User: How can a nanobody grip a site where greasy helix side chains lie among charged residues and exposed loop backbone? The target is the rod shape-determining protein MreB from Pseudomonadales.

Target sequence: MRKALTVELYVKVATDTFRISLLSEPGREQSFRSTEVFTTRRLLVGEFSIAENCLKKAIASVVGKSLIPKSVAVVIHPEEMVDGGLSQVEERIYRELCYGAGARKVALWVGKDLSPSELRKLLDKV

Starting nanobody: EVQLVESGGGVVQPGGSLRLSCVASRITRSLSIMAWYRQTPGNQRDWLATIIGPTRKFYADSVKGRFTVSRDNAKNTVYLQMNSLRPEDTALYYCRDDGNGYWGQGTLVTVSS

Folding the sequences together gives this model.
Amino acid sequence: MRKALTVELYVKVATDTFRISLLSEPGREQSFRSTEVFTTRRLLVGEFSIAENCLKKAIASVVGKSLIPKSVAVVIHPEEMVDGGLSQVEERIYRELCYGAGARKVALWVGKDLSPSELRKLLDKV
Amino acid sequence: EVQLVESGGGVVQPGGSLRLSCVASRITRSLSIMAWYRQTPGNQRDWLATIIGPTRKFYADSVKGRFTVSRDNAKNTVYLQMNSLRPEDTALYYCRDDGNGYWGQGTLVTVSS
């Protein structure tokens, strides 16, 4: 199987919001605020279907509504509600969110913002 | 605000099966992230299984292959099918709305000869 057209995205998650940039264009971050609330008091992604719908639309917007077949790889980076680290359940929620939104390859990151080279290293390990 | 009530616990012999139910009421939000936990005396609650939406499921290693989580949204009910039960599965079993942080009251499962 050929992997000629892979789109690599950096997806940051905040309250009811995804901020997305292409790894190839790190200075062109786009912000997508959900029209419905997905963040709860307990979880940043507490309303999964709402968040998945928002992220699916956001990825489609960033990748372009081209009919060109593209494989999507995501580094997902929750920026809030991460004190003490993520539970197993939280980690799985983020991975399932990305897969449901159209990603074929997902890496999870918590911490300070990563450079494009650091992001590619994470995606290479998946 | 959501109320979760577990049922189906009881006494069973090793190797037996039980199906637990968790009925949700007073629902004001989607219950998209539901989970099962258990607790033995003097210990923390251990996570067992999660169901996200209608079909996405994942399990703790200790129960994978023996326990199955499922849901029936028409009945606002989440199930835990427990097979090949062992004495170490003896615990108070809780369902939880992980998305919103609400717990049920628990149902007791005892596995003994």

Model: It must cover the nonpolar surface while satisfying the polar groups it buries. Every structure and binding outcome here is computed, with none measured. Numbering is sequential along each chain, not by an antibody scheme. Swapped residues are the binder's, and those they touch are the target's.

User: What does p.Ile33Arg do?

Model: Ile33, in CDR1, rests against the target's Gly46, Phe48 and Ile93. The swap is predicted to impair binding severely. No reliable pose emerges, probably because a long, charged side chain suits this nonpolar patch poorly.

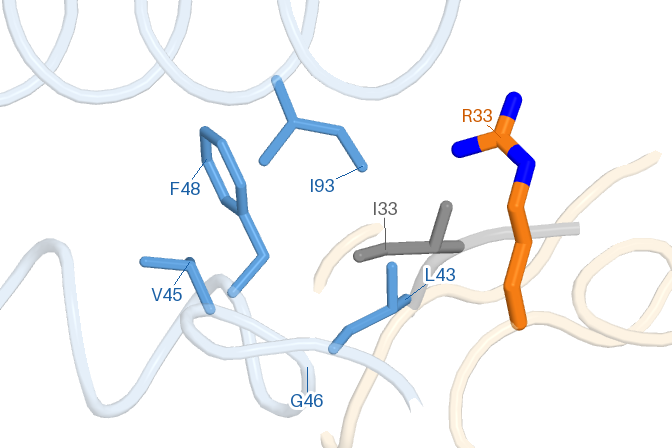
Position 33 in p.Ile33Arg near Gly46, Phe48 and Ile93, with the old side chain gray, the new orange and target residues blue. Throughout, dashed lines are the polar contacts of just the one model drawn; the discussion ignores those that don't recur across predictions.

User: And p.Ile52Leu/p.Arg56His/p.Phe58Trp/p.Asp98Lys?

Model: In CDR2, Ile52 touches the target's Phe48, Ile93 and Glu96, Arg56 touches Phe48 and forms salt bridges with Glu52 and Glu96, and Phe58 covers Val89 and Arg92. Asp98, in CDR3, grazes Arg42, Leu43 and Val89. This step is predicted to impair binding greatly. The pose becomes uncertain; mostly neutral histidine may fail to replace arginine's charge, though any swap could contribute.

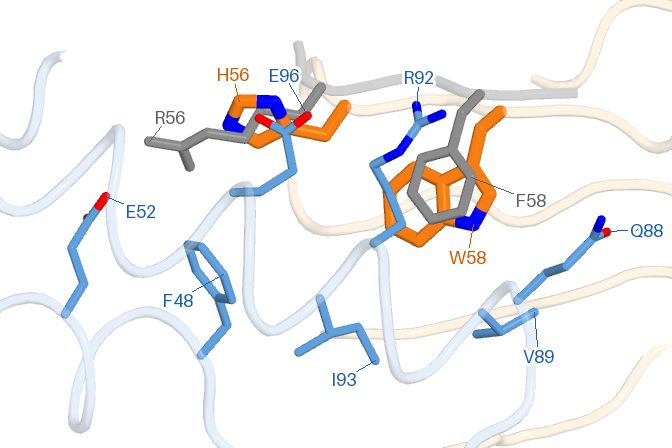
The swaps p.Arg56His/p.Phe58Trp near target Phe48, Glu52, Arg92 and Glu96.

User: What about p.Ser32Gly?

Model: Ser32, in CDR1, hydrogen-bonds to the backbone of the target's Phe48. Predicted binding is essentially unchanged, and serine stays. Glycine makes no lasting contact, so that bond seems dispensable.

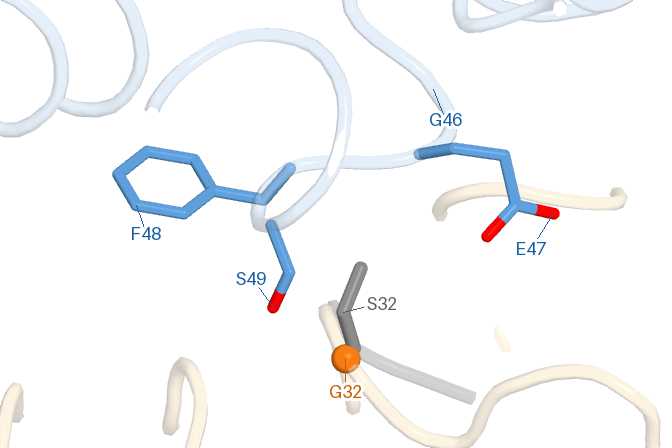
The swap p.Ser32Gly beside target Glu47 and Phe48.

User: How does p.Ile52Leu/p.Asp98Phe fare?

Model: Ile52 lies on the target's Phe48, Ile93 and Glu96, while Asp98 only skims Arg42, Leu43 and Val89. The pair is predicted to improve binding greatly and becomes the best design so far. Leu52 keeps the same partners, and Phe98 nestles against Leu43, Val89, Glu90 and Ile93. The binder's Arg56 also gains a bond to the target's Glu96 backbone. Replacing a carboxylate with a ring on this largely greasy surface probably helps, though neither swap is isolated.

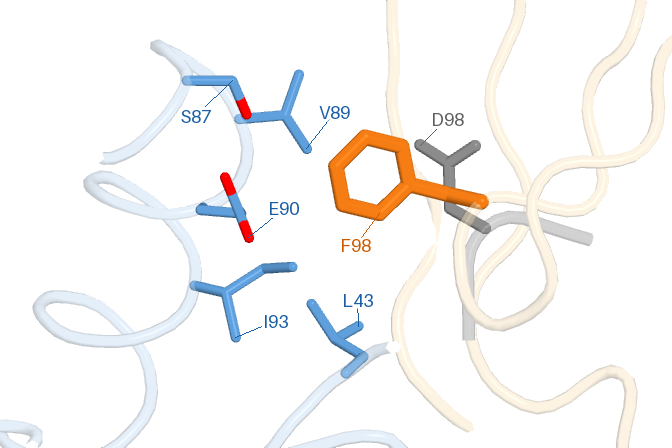
The swap p.Asp98Phe among target Leu43, Val89, Glu90 and Ile93.

User: From there, p.Ile33Ser/p.Leu52Ser/p.Arg56Ser/p.Tyr59Leu?

Model: Ile33 and Leu52 share the target's Ile93, Arg56 holds Glu52 and Glu96, and Tyr59 brushes Arg92. The combination is predicted to impair binding sharply. It has no dependable pose, plausibly because small serines surrender both nonpolar cover and charge pairing.

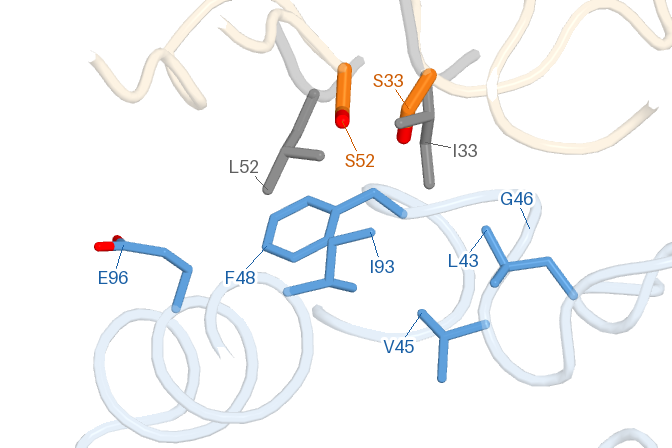
The swaps p.Ile33Ser/p.Leu52Ser, overlaid on the earlier pose, near target Phe48 and Ile93.

User: Then p.Ser30Gly/p.Thr50Ile/p.Leu52Val/p.Arg56Tyr?

Model: Ser30 hydrogen-bonds to the target's Glu47, Thr50 grazes Val89, Leu52 covers Phe48 and Ile93, and Arg56 pairs with Glu52 and Glu96. These swaps are predicted to impair binding heavily. No convincing complex forms. Tyrosine cannot make salt bridges and valine has less reach, but the causes cannot be separated.

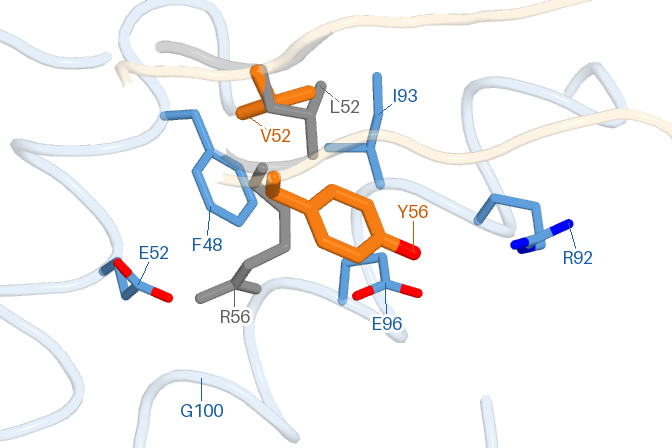
The swaps p.Leu52Val/p.Arg56Tyr, overlaid on the earlier pose, near target Phe48, Glu52 and Glu96.

User: What happens with p.Leu52Met/p.Phe98Pro?

Model: Leu52 meets the target's Phe48, Ile93 and Glu96; Phe98 meets Leu43, Val89, Glu90 and Ile93. The step is predicted to impair binding greatly. Met52 trades Glu96 for Arg92, and Pro98 reaches only Leu43. New CDR3 bonds to the target's Arg41 and Arg42 apparently cannot repay the lost packing.

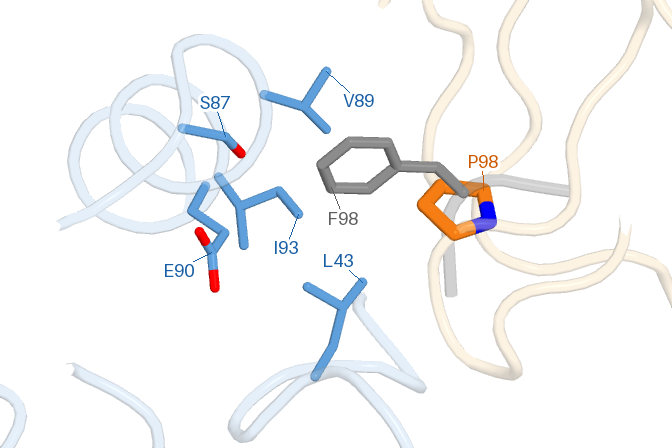
The swap p.Phe98Pro near target Leu43, Val89 and Ile93.

User: And p.Arg29Tyr/p.Ser32Lys/p.Arg56Asn/p.Gly99Tyr?

Model: Arg29 sits near the target's like-charged Arg41, Ser32 bonds to the Gly46 and Phe48 backbone, Arg56 bridges Glu52 and Glu96, and Gly99's backbone bonds to Thr40. Together they are predicted to impair binding severely. The pose is unreliable. Crowding at positions 32 and 99, or the lost salt bridges, may outweigh any relief from repulsion.

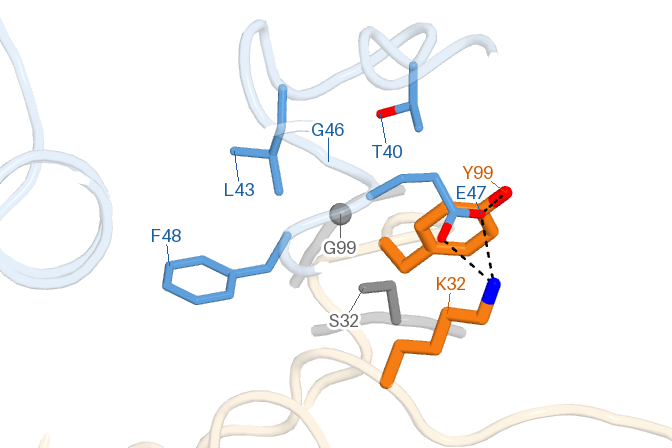
The swaps p.Ser32Lys/p.Gly99Tyr near target Thr40, Gly46 and Glu47.

User: How about p.Ser32Ile/p.Ile33Val?

Model: Ser32 lies along the target's Gly46, Glu47 and Phe48, and Ile33 touches Gly46 and Ile93. This pair is predicted to impair binding greatly, leaving no trustworthy pose. Since glycine was tolerated at 32, added bulk there or shortening at 33 seems likelier to blame than the missing hydroxyl.

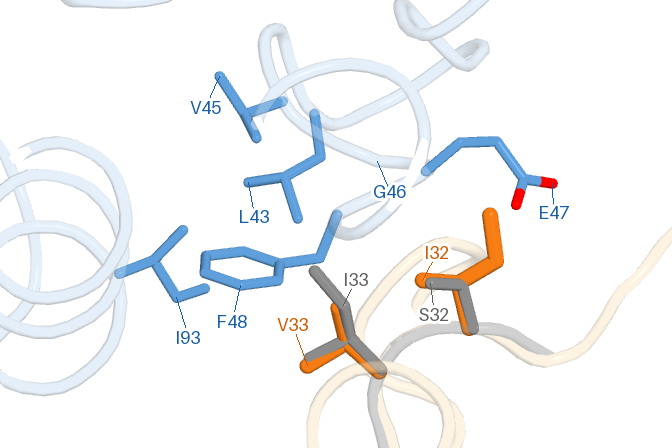
The swaps p.Ser32Ile/p.Ile33Val, overlaid on the earlier pose, near target Gly46, Phe48 and Ile93.

User: What does p.Phe98Trp do?

Model: Phe98 sits among the target's Leu43, Val89, Glu90 and Ile93. Tryptophan is predicted to impair binding sharply. It loses Ile93 while keeping the others, suggesting that the larger ring seats less well and that shape matters beyond aromaticity.

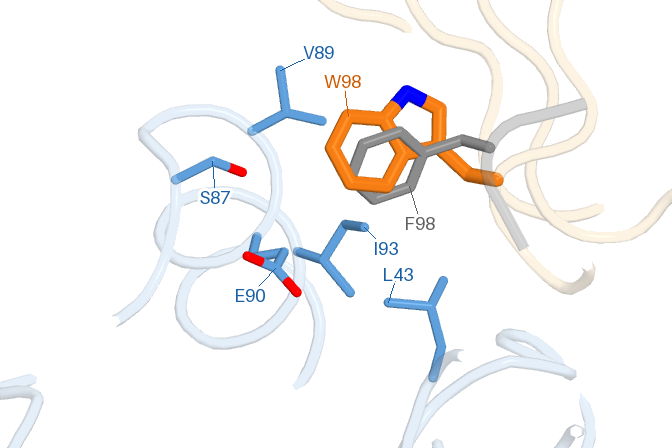
The swap p.Phe98Trp among target Leu43, Val89, Glu90 and Ile93.

User: And p.Arg29Lys/p.Ser32Ala/p.Phe98Arg/p.Gly99Asp?

Model: Arg29 neighbors the target's Arg41, Ser32 bonds to the Gly46 and Phe48 backbone, Phe98 fills the patch around Val89, and Gly99 bonds to Thr40. The set is predicted to impair binding heavily. No credible pose results, perhaps because CDR3 now brings charges against nonpolar surface and backbone.

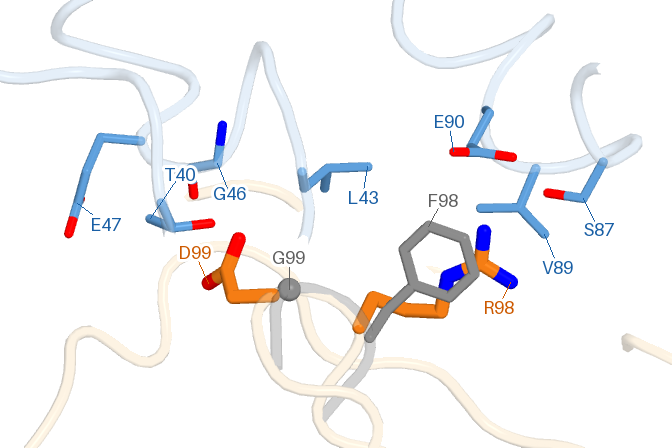
The swaps p.Phe98Arg/p.Gly99Asp, overlaid on the earlier pose, near target Thr40, Leu43 and Val89.

User: What of p.Pro54Leu/p.Arg56Glu?

Model: Pro54 brushes the target's Ser49, and Arg56 pairs with Glu52 and Glu96. The step is predicted to impair binding severely. The model finds no firm placement. A glutamate facing glutamates should be repelled, although losing proline may also loosen CDR2.

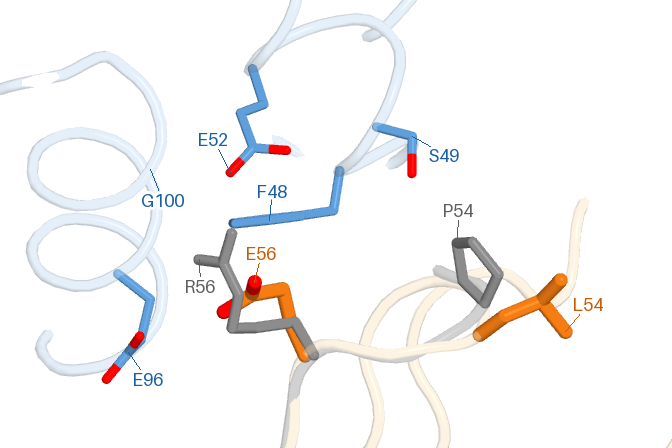
The swaps p.Pro54Leu/p.Arg56Glu, overlaid on the earlier pose, near target Ser49, Glu52 and Glu96.

User: Then p.Arg56Asn/p.Phe58Tyr?

Model: Arg56 touches the target's Phe48 besides bridging Glu52 and Glu96, and Phe58 contacts Val89, Arg92 and Glu96. These swaps are predicted to impair binding greatly. Asn56 keeps Phe48 and hydrogen-bonds to Glu96, but the salt bridges vanish, and Tyr58 retains only Arg92. Either loss could explain the result.

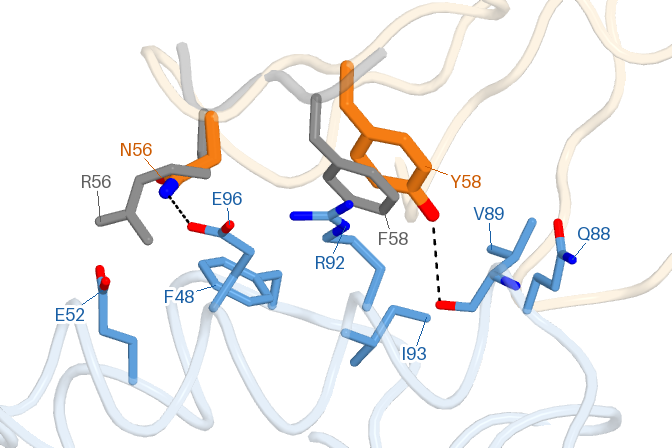
The swaps p.Arg56Asn/p.Phe58Tyr near target Glu52, Val89, Arg92 and Glu96.

User: How does p.Thr50Val fare?

Model: Thr50, in CDR2, just reaches the target's Val89. The swap is predicted to improve binding, giving a new best design so far. Val50 presses against Val89, probably because a methyl suits that neighbor better than a hydroxyl. The binder's framework Trp47 also gains a hydrogen bond to the target's Gln88, and Phe58 reaches Ile93.

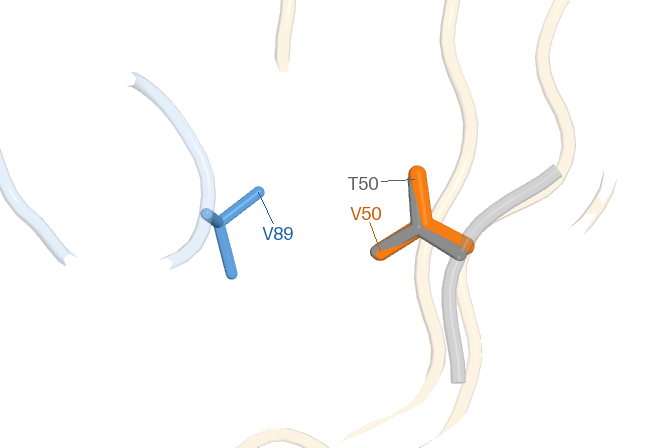
The swap p.Thr50Val beside target Val89.

User: On that design, p.Leu52Trp/p.Phe98Leu/p.Gly99Thr/p.Asn100Asp?

Model: Leu52 covers the target's Phe48, Phe98 covers the Val89 patch, and the backbone of Gly99 and Asn100 bonds along Thr40 to Leu43. The step is predicted to impair binding sharply. The pose shifts: Trp52 keeps its partners, but Leu98 and Asp100 hardly make contact. Thr99 gains Gly46 yet loses backbone pairing with Arg42 and Leu43. A loosened CDR3 is a plausible cause.

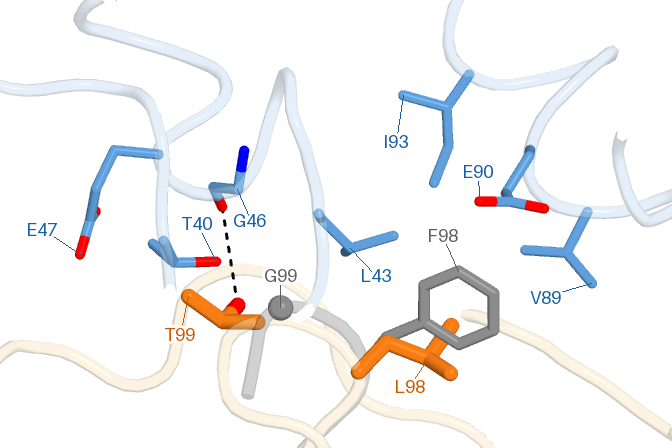
The swaps p.Phe98Leu/p.Gly99Thr near target Thr40, Leu43, Gly46 and Val89.

User: And p.Ser30Arg/p.Leu31Ile/p.Gly53Thr/p.Gly99Ser?

Model: Ser30 and Leu31 now have no lasting contacts, Gly53 skims the target's Phe48 and Ser49, and Gly99 bonds to Thr40, Arg42 and Leu43. This combination is predicted to improve binding and is carried forward. Arg30 forms a salt bridge with Glu47 and bonds to the Thr39 backbone, Ile31's backbone bonds to Glu47, and Thr53 remains peripheral. Ser99 keeps glycine's bonds and adds one to the Gly46 backbone, though Phe98 loses Leu43. The added polar contacts probably help, but no single swap can be credited.

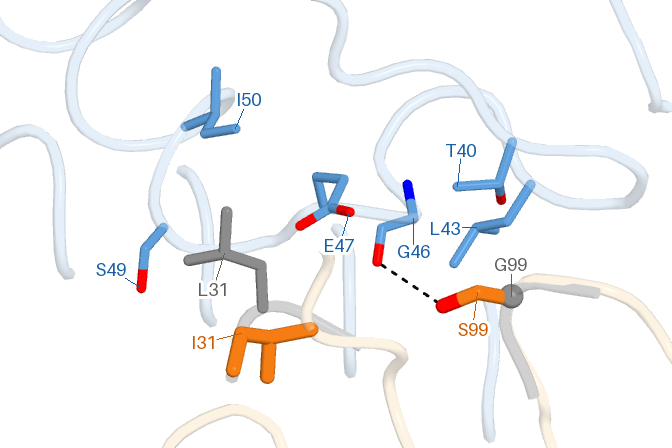
The swaps p.Leu31Ile/p.Gly99Ser near target Thr40, Gly46 and Glu47.

User: What about p.Thr53Val?

Model: Thr53 only grazes the target's Phe48 and Ser49. Predicted binding stays about the same, so threonine remains. Val53 is equally peripheral, which may explain the indifference, although the binder's Phe98 regains the target's Leu43.

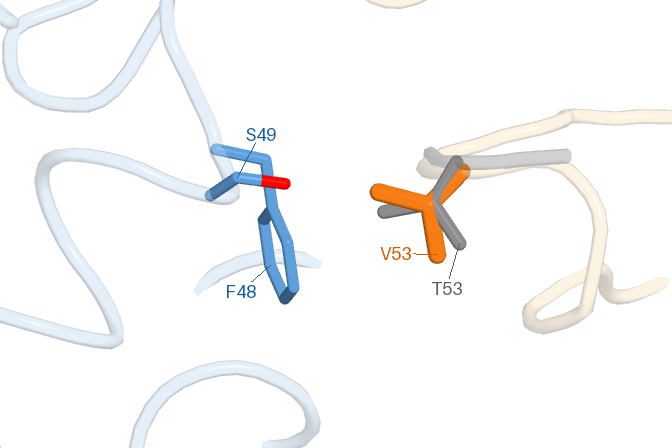
The swap p.Thr53Val near target Phe48 and Ser49.

User: Which design comes out best overall?

Model: The one carrying p.Ser30Arg/p.Leu31Ile/p.Thr50Val/p.Ile52Leu/p.Gly53Thr/p.Asp98Phe/p.Gly99Ser. It is predicted to bind far better than the start, with a confidently modelled interface.

Final nanobody: EVQLVESGGGVVQPGGSLRLSCVASRITRRISIMAWYRQTPGNQRDWLAVILTPTRKFYADSVKGRFTVSRDNAKNTVYLQMNSLRPEDTALYYCRDFSNGYWGQGTLVTVSS

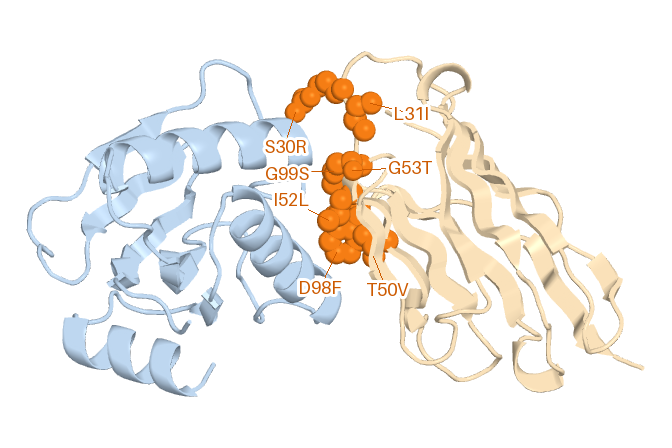
The final complex, with the target pale blue, the binder pale orange and side chains that differ from the start as orange spheres.

User: So what does this target want from a binder?

Model: The predictions favor well-fitted nonpolar side chains over the target's Phe48, Val89 and Ile93, supplied by the binder's Ile33, Leu52, Phe58 and Phe98, with Trp47 and Val50 alongside. Around that center, they favor binder arginines at 56, facing the target's Glu52 and Glu96, and at 30, facing Glu47. A small Ser99 and its neighbor Asn100 let CDR3 hydrogen-bond along the target's Thr40 to Leu43 loop.

The clearest things to avoid on the binder are arginine at 33 and tryptophan at 98. Bulk at 32, shorter residues at 33 or 52, and replacing Arg56 also look unfavorable, though those were seen only alongside other swaps.